# Designing a minibinder against a four helix bundle protein

The target was a four helix bundle protein from Bacteroidota.

Target sequence: MQIAKATNLILGNLSPSEKFGLISQISRCAISVPSNIAEGSSRYSNKEFAHFLSIALGSLFELKTQLLLSIELGLIKADLEDLLSSIIQLEKKISTFKKTLL

Starting binder sequence: MSEEEKEENFLAKIGFRELGKVFEKIQEFIEKVKDKNPFAADLLRDMKVIVAKMIQVNAKYINFEEEEPRKIKEIVDEYLASQ

Computed backbone of the complex, before any changes:
Amino acid sequence: MQIAKATNLILGNLSPSEKFGLISQISRCAISVPSNIAEGSSRYSNKEFAHFLSIALGSLFELKTQLLLSIELGLIKADLEDLLSSIIQLEKKISTFKKTLL
Amino acid sequence: MSEEEKEENFLAKIGFRELGKVFEKIQEFIEKVKDKNPFAADLLRDMKVIVAKMIQVNAKYINFEEEEPRKIKEIVDEYLASQ
């Protein structure tokens, strides 16, 4: 079986439930990042704030992974280079800021 | 519309509305945080730009017959143009 044919069969076989599940996971990650930044900022301890920023980084990495997966599966056909670049820059910014708290 | 096109439009509308809620919620977080923690507010503003860009990507798959999605798209487009 040709690799291209197997790839097309996989993309064509995603159920509506699987497509909805991926959209839901992307949305969940998208709210988790700002929620953890805001929660961490309300804490009196720099150590606690850094902990919530670590959670936010994990969610941001997961969001990026799921966007890349959506491209590979053919669910997103748009060019996401600018969007992905913005995510990477935020990852770096959170990482740098977190270091100042520790 | 084909069954596949109807499904894509429906799924895109769900994603668009959920991301719209996230966009509004981030602004609420910014307002609560900005006076107490300017660095956290700055991180939240960067995330707001990311979500706005996600909404623009998702908008490409939507038929804007309904007022609510059209209004959200207009707000997001204006926001990103101002950035």

All structures and outcomes here were predicted by computation, and none was checked by experiment.

## Polar contacts at target S27, K77 and K93

In trial 1, the binder edits E18→Y, D46→M and K60→H were predicted to be neutral, so the starting design remained the running best. Y18 lay against target S27 without the hydrogen bond that E18 had made. M46 exchanged a salt bridge to target K93 for packing across target Q89, L90 and K93, while position 60 still only grazed target A78. Broader packing may have offset the lost polar contacts.

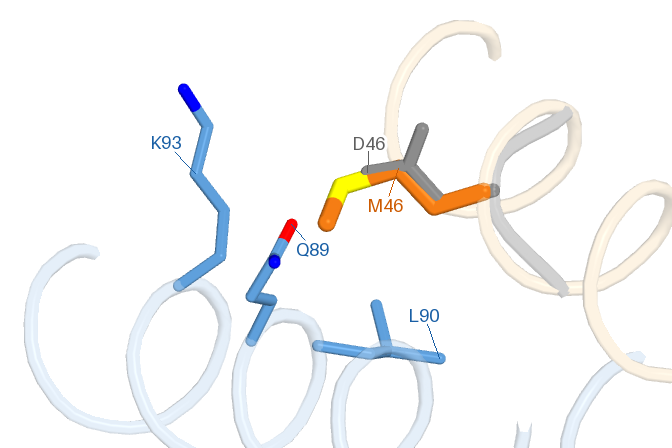
Binder D46→M beside target Q89, L90 and K93, with the old side chain gray, the new one orange and target residues blue. These views use one predicted model apiece and draw its polar contacts as dashes; only those that persist from model to model count as bonds in the text.

Trial 2 combined D46→S with P69→D and was predicted to be beneficial, becoming the running best. S46 replaced the salt bridge to target K93 with a hydrogen bond, and binder Y61 gained a hydrogen bond to the backbone of target A78. Position 69, in the binder's third helix, had no lasting target contact before or after. Removing its proline may have helped that helix, but neither edit was tested alone.

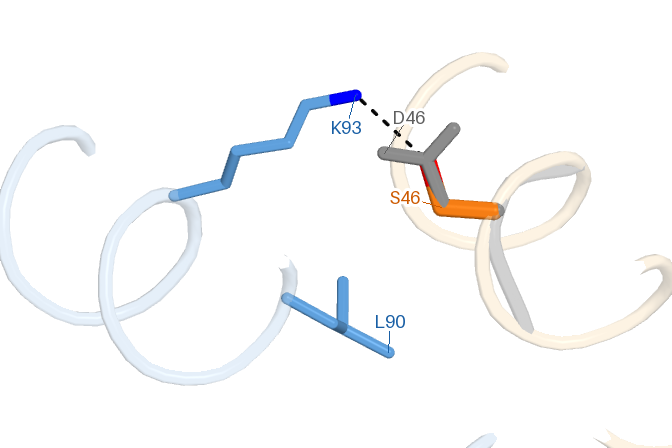
Binder D46→S beside target L90 and K93.

V22→I, K32→E and K48→L, in trial 3, were predicted to be neutral and were not kept. The larger I22 reached target S27 as well as A30 and I31, while binder positions 32 and 48 stayed out of steady contact. Binder E7 and E8 lost their salt bridges to target K19 and K77, respectively, with no evident net cost.

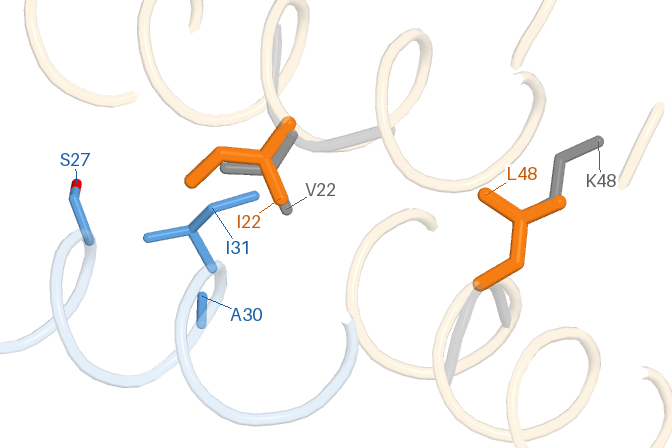
Binder V22→I and K48→L, with target S27, A30 and I31.

Trial 4, E8→D with L19→P, was predicted to be deleterious and was discarded. The shorter D8 lost the salt bridge to target K77, P19 lost a glancing contact with target A30, and binder L11 left target K19 and F20. Since trial 3 had tolerated losing that bridge, the likelier cause was proline, which cannot donate the backbone hydrogen bond needed within the binder's first helix.

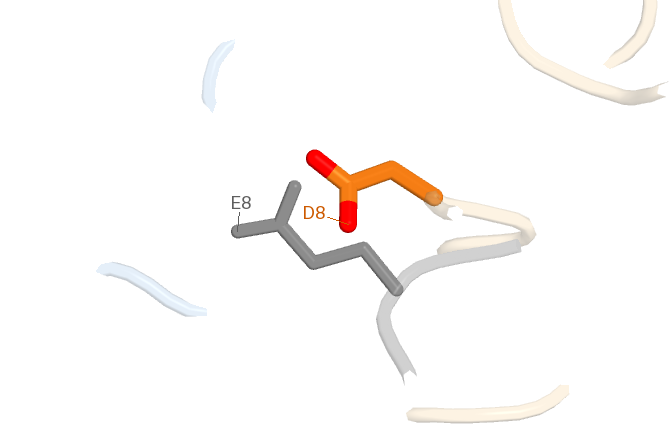
Binder E8→D, with the old binder laid onto the new pose and no target residue near enough to draw.

In trial 5, E18→A, L19→N and K60→L were predicted to be advantageous, and all were carried forward in the new running best. The hydrogen bond to target S27 passed from binder position 18 to N19. A18 only brushed that serine, and L60 remained marginal at target A78. A neutral amide may suit the serine hydroxyl better than a charged glutamate does, although no variant isolated this effect.

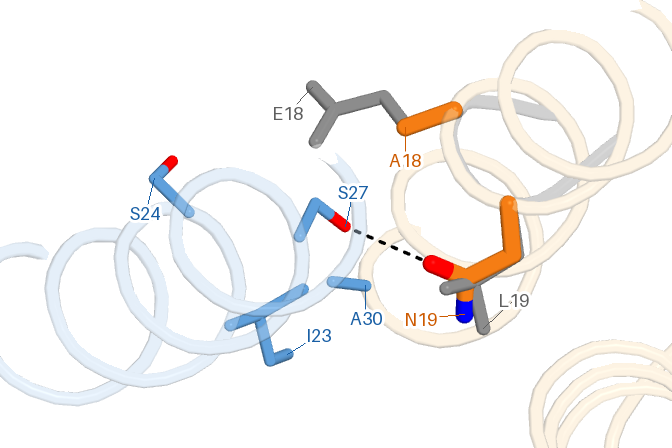
Binder E18→A and L19→N near target I23, S24, S27 and A30.

## The nonpolar surface from target P34 to F97

Trial 6 introduced L43→V and M54→L, which were predicted to be tolerated but did not displace the running best. V43 held on to target I37 and I94 and traded target K93 for L90. L54 kept target L83 while exchanging target L63 for I26 and L67. Both sites seemed able to accommodate a different hydrophobic shape.

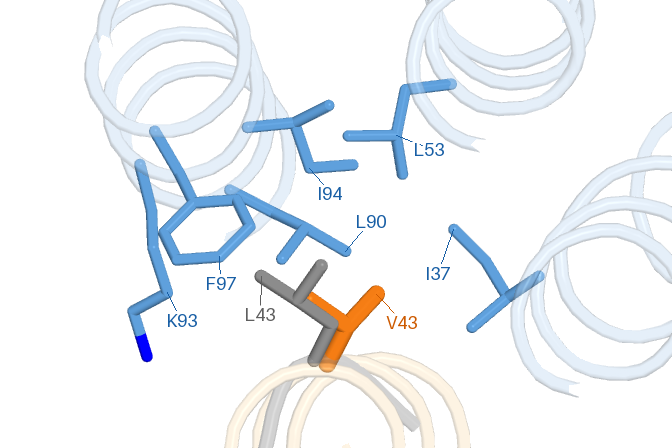
Binder L43→V among target I37, L53, L90, K93, I94 and F97.

N19→H and F29→L were predicted to be neutral in trial 7 and were set aside. H19 preserved the hydrogen bond to target S27 and added packing there. L29 still covered target P34 and A38 but no longer reached target S35, suggesting that an aliphatic side chain could do most of the ring's work.

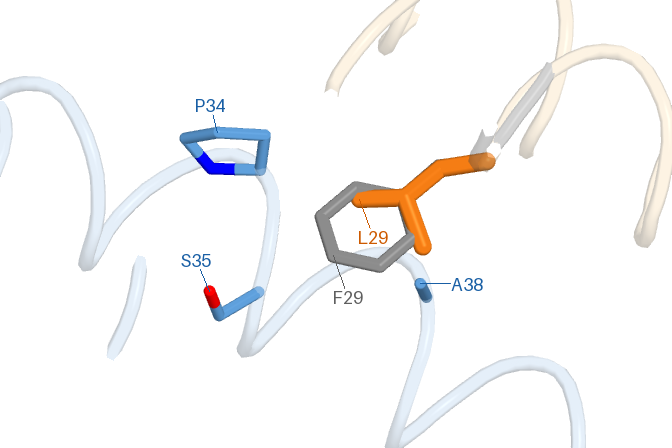
Binder F29→L beside target P34, S35 and A38.

For trial 8, F39→Y and Y61→E were predicted to be tolerated, leaving the running best unchanged. Y39 rested against target F97 as phenylalanine had. E61 gave up the tyrosine's hydrogen bonds to the backbone of target K77 and A78, so these appeared dispensable.

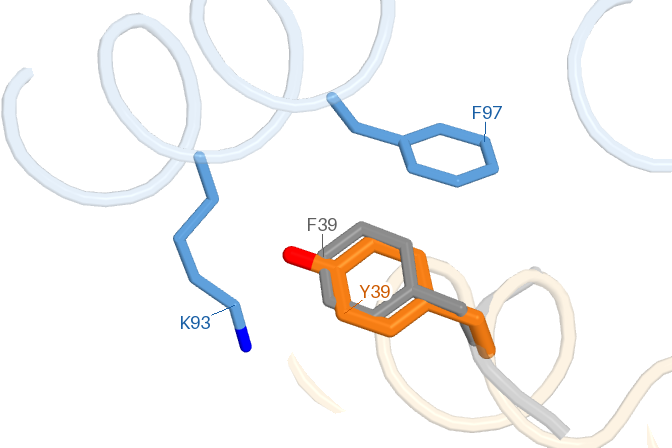
Binder F39→Y beside target K93 and F97.

Trial 9 brought together N19→H, A40→G and L44→P, a set predicted to be severely damaging and therefore dropped. L44 had nestled against target P34 and I37, A40 had skimmed target I37, S41 and F49, and N19 had bonded to target S27. None of the replacements held a steady contact. Because H19 had been tolerated earlier, the probable cause lay in the binder's second helix, where glycine and proline would both remove packing and disfavor helical structure.

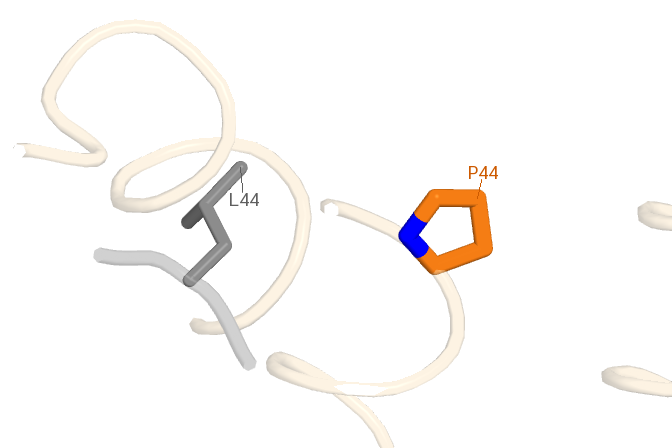
Binder L44→P, with the old binder laid onto the new pose and no target residue near enough to draw.

E7→K, A18→G and L44→D, in trial 10, were predicted to be strongly deleterious and were rejected. The binder shifted on the target. K7 lost the salt bridge to target K19, G18 lost a faint contact with target S27, and D44 left target P34 and I37. Burying a carboxylate against those nonpolar residues would be costly, though the charge reversal and the flexible glycine may also have contributed.

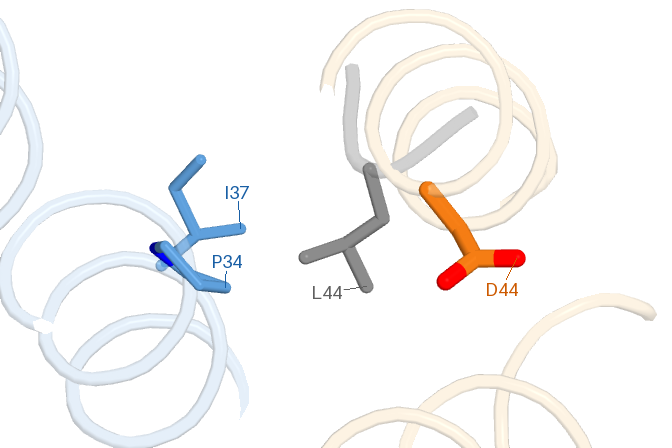
Binder L44→D with target P34 and I37.

Trial 11, L11→F with L43→F, was predicted to be neutral and was not adopted. F11 added target P16 to its contacts with target K19, F20 and I23. F43 retained target I37, K93 and I94 and extended to target L53, L90 and F97. There was apparently room for both rings, but touching more residues brought no predicted gain.

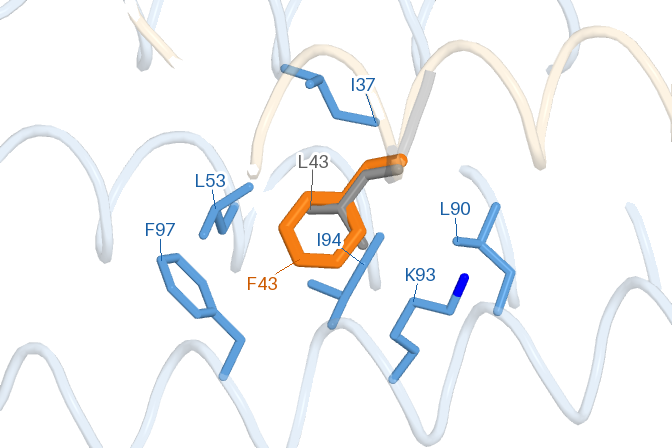
Binder L43→F among target I37, L53, L90, K93, I94 and F97.

## Along the target helices bearing S27 and K93

In trial 12, F39→E and S46→D were predicted to be tolerated, and the running best stood. E39 still leaned on target F97, presumably through its methylene groups. D46 kept contact with target L90 and restored the original salt bridge to target K93. That this reversal made little difference cautioned against crediting serine alone for trial 2.

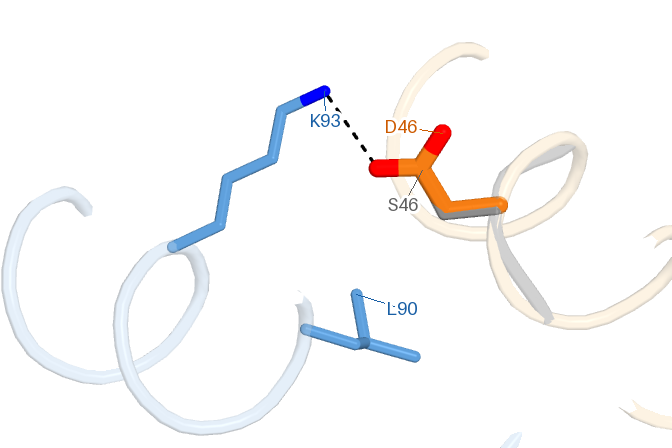
Binder S46→D beside target L90 and K93.

The edits of trial 13, E4→T and K53→N, were predicted to be neutral and were not retained. E4 had scarcely reached target K77, and T4 made no lasting contact. K53 had packed against target D82 and L83, with a salt bridge to the former and a hydrogen bond to target S86, whereas N53 merely grazed target L83. The lysine's polar contacts may have been worth little because water competes for such groups.

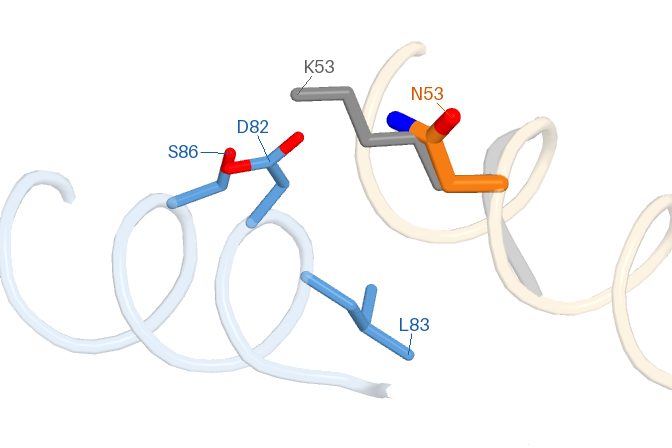
Binder K53→N near target D82, L83 and S86.

Trial 14 paired A18→Y with N19→H and was predicted to be neutral, so neither was kept. Both rings lay against target S27, and H19 maintained the hydrogen bond. Farther along the helix, binder V22, K25 and V33 lost contact with target A30, I31 and A38, respectively, perhaps cancelling any local gain.

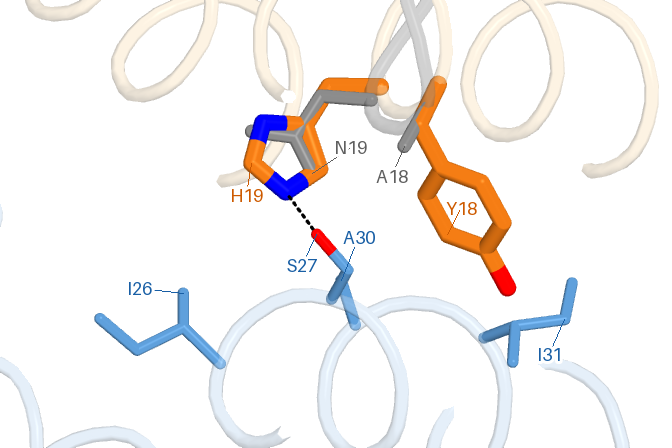
Binder A18→Y and N19→H near target I26, S27, A30 and I31.

D42→E and S46→Y were predicted to be tolerated in trial 15, without replacing the running best. Despite keeping its charge, E42 lost the salt bridge to target K93. Y46 gave up serine's hydrogen bond and spread over target S86, Q89, L90 and K93. Position 46 had thus accepted small polar, acidic and bulky side chains.

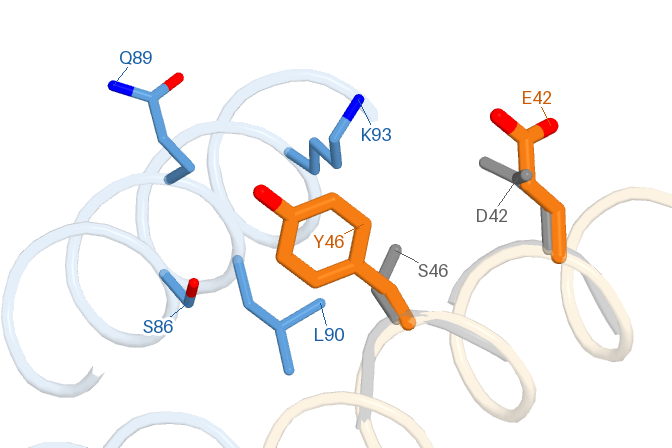
Binder S46→Y and D42→E with target S86, Q89, L90 and K93.

Trial 16 made the edits K25→D, L44→M and M47→L, which were predicted to be highly damaging and were discarded. D25 retained little of lysine's contact with target I31, M44 moved from target P34 and I37 to I37 and A38, and L47 lost target A30 while keeping target V33, P34 and L90. The salt bridges of binder E7 and E8 also disappeared. Positions 44 and 47 stayed hydrophobic, so exact shape may have mattered there, although D25 could also have been responsible.

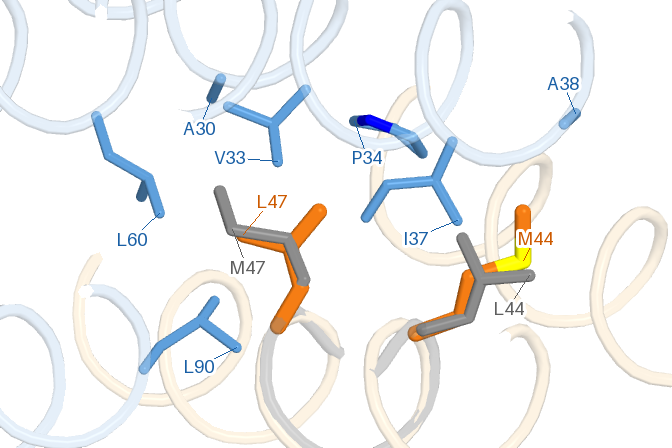
Binder M47→L and L44→M among target A30, V33, P34, I37, A38, L60 and L90.

In trial 17, N19→R, V22→H and L44→Q were predicted to be deleterious and were not carried forward. R19 lost the hydrogen bond to target S27, and H22 traded target A30 for S27. Q44 preserved packing with target P34 and I37 and even hydrogen bonded to the proline's backbone. Placing polar groups on a largely nonpolar surface plausibly cost more than that bond returned.

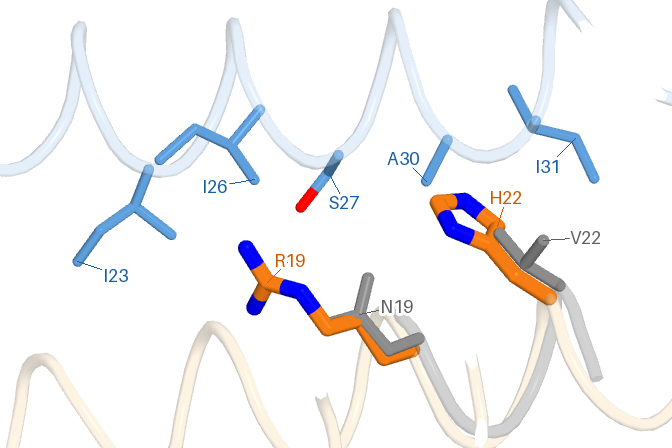
Binder V22→H and N19→R near target I23, I26, S27, A30 and I31.

## The patches around target F20 and D82

I14→R, D42→E and K53→H, in trial 18, were predicted to be damaging, and the running best was retained. R14 still touched target F20, E42 lost its salt bridge to target K93, and H53 kept only target L83. Similar losses at positions 42 and 53 had been tolerated separately, so the cause may have been their combination, or the charged arginine against a nonpolar ring.

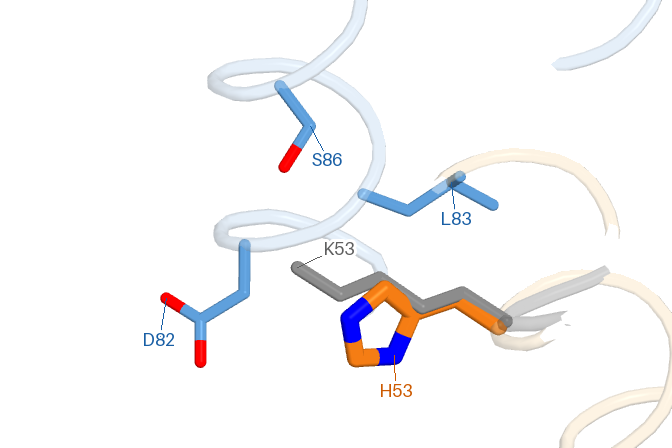
Binder K53→H near target D82, L83 and S86.

Trial 19, E8→M with L11→R, was predicted to be neutral and was not adopted. M8 gave up the salt bridge to target K77 and settled against target F20 and I23. R11 also touched those two residues and hydrogen bonded to target S17 and S24, while binder E4 replaced E7 as the salt bridge partner of target K19. These gains may have balanced the contacts that binder I14 and N19 lost with target F20 and S27.

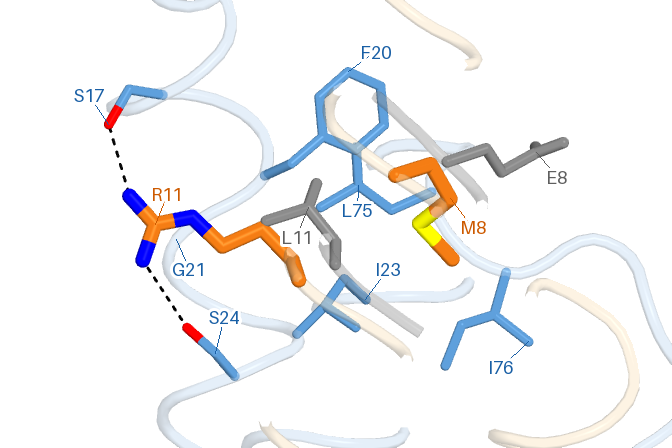
Binder L11→R and E8→M near target S17, F20, G21, I23, S24, L75 and I76.

## The interface as a whole

The best design overall came from trial 5. Its edits, E18→A, L19→N, D46→S, K60→L and P69→D, were together predicted to be strongly beneficial relative to the start.

Final binder sequence: MSEEEKEENFLAKIGFRANGKVFEKIQEFIEKVKDKNPFAADLLRSMKVIVAKMIQVNALYINFEEEEDRKIKEIVDEYLASQ

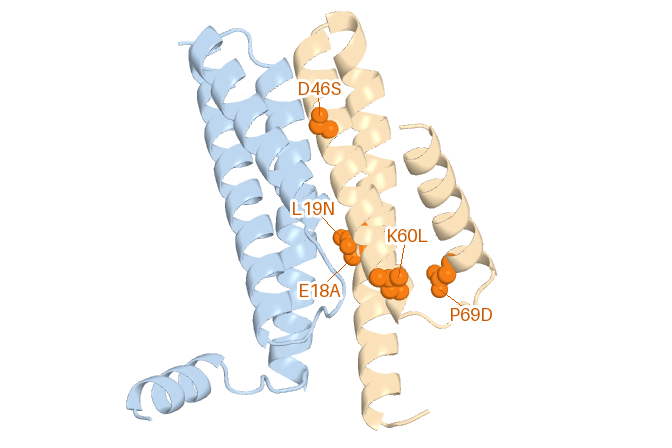
The final complex, with the target pale blue, the binder pale orange and side chains that differ from the start as orange spheres.

The predictions favored two intact binder helices presenting a hydrophobic face. At its center, binder L44 and M47, flanked by V22, I26 and F29, covered the target surface from A30 to A38. Binder L43, I50 and M54 extended the packing along target L83 to I94, while binder L11 and I14 covered target F20. Leucine was the safest choice at position 44: every trial that replaced it fared worse, though always with other edits present. Methionine at 47 and isoleucine at 14 looked worth keeping on thinner evidence, whereas positions 29, 43 and 54 accepted other hydrophobic shapes.

Around this core, the predictions favored a hydrogen bond partner for target S27, such as asparagine or histidine at binder position 19, and allowed varied chemistry at 11, 39 and 46. Individual salt bridges seemed expendable, and extra bulk brought no clear gain. The designs predicted to fare best avoided new proline or glycine in the contacting helices, polar or charged groups at position 44, and the simultaneous loss of the salt bridges to target D82 and K93.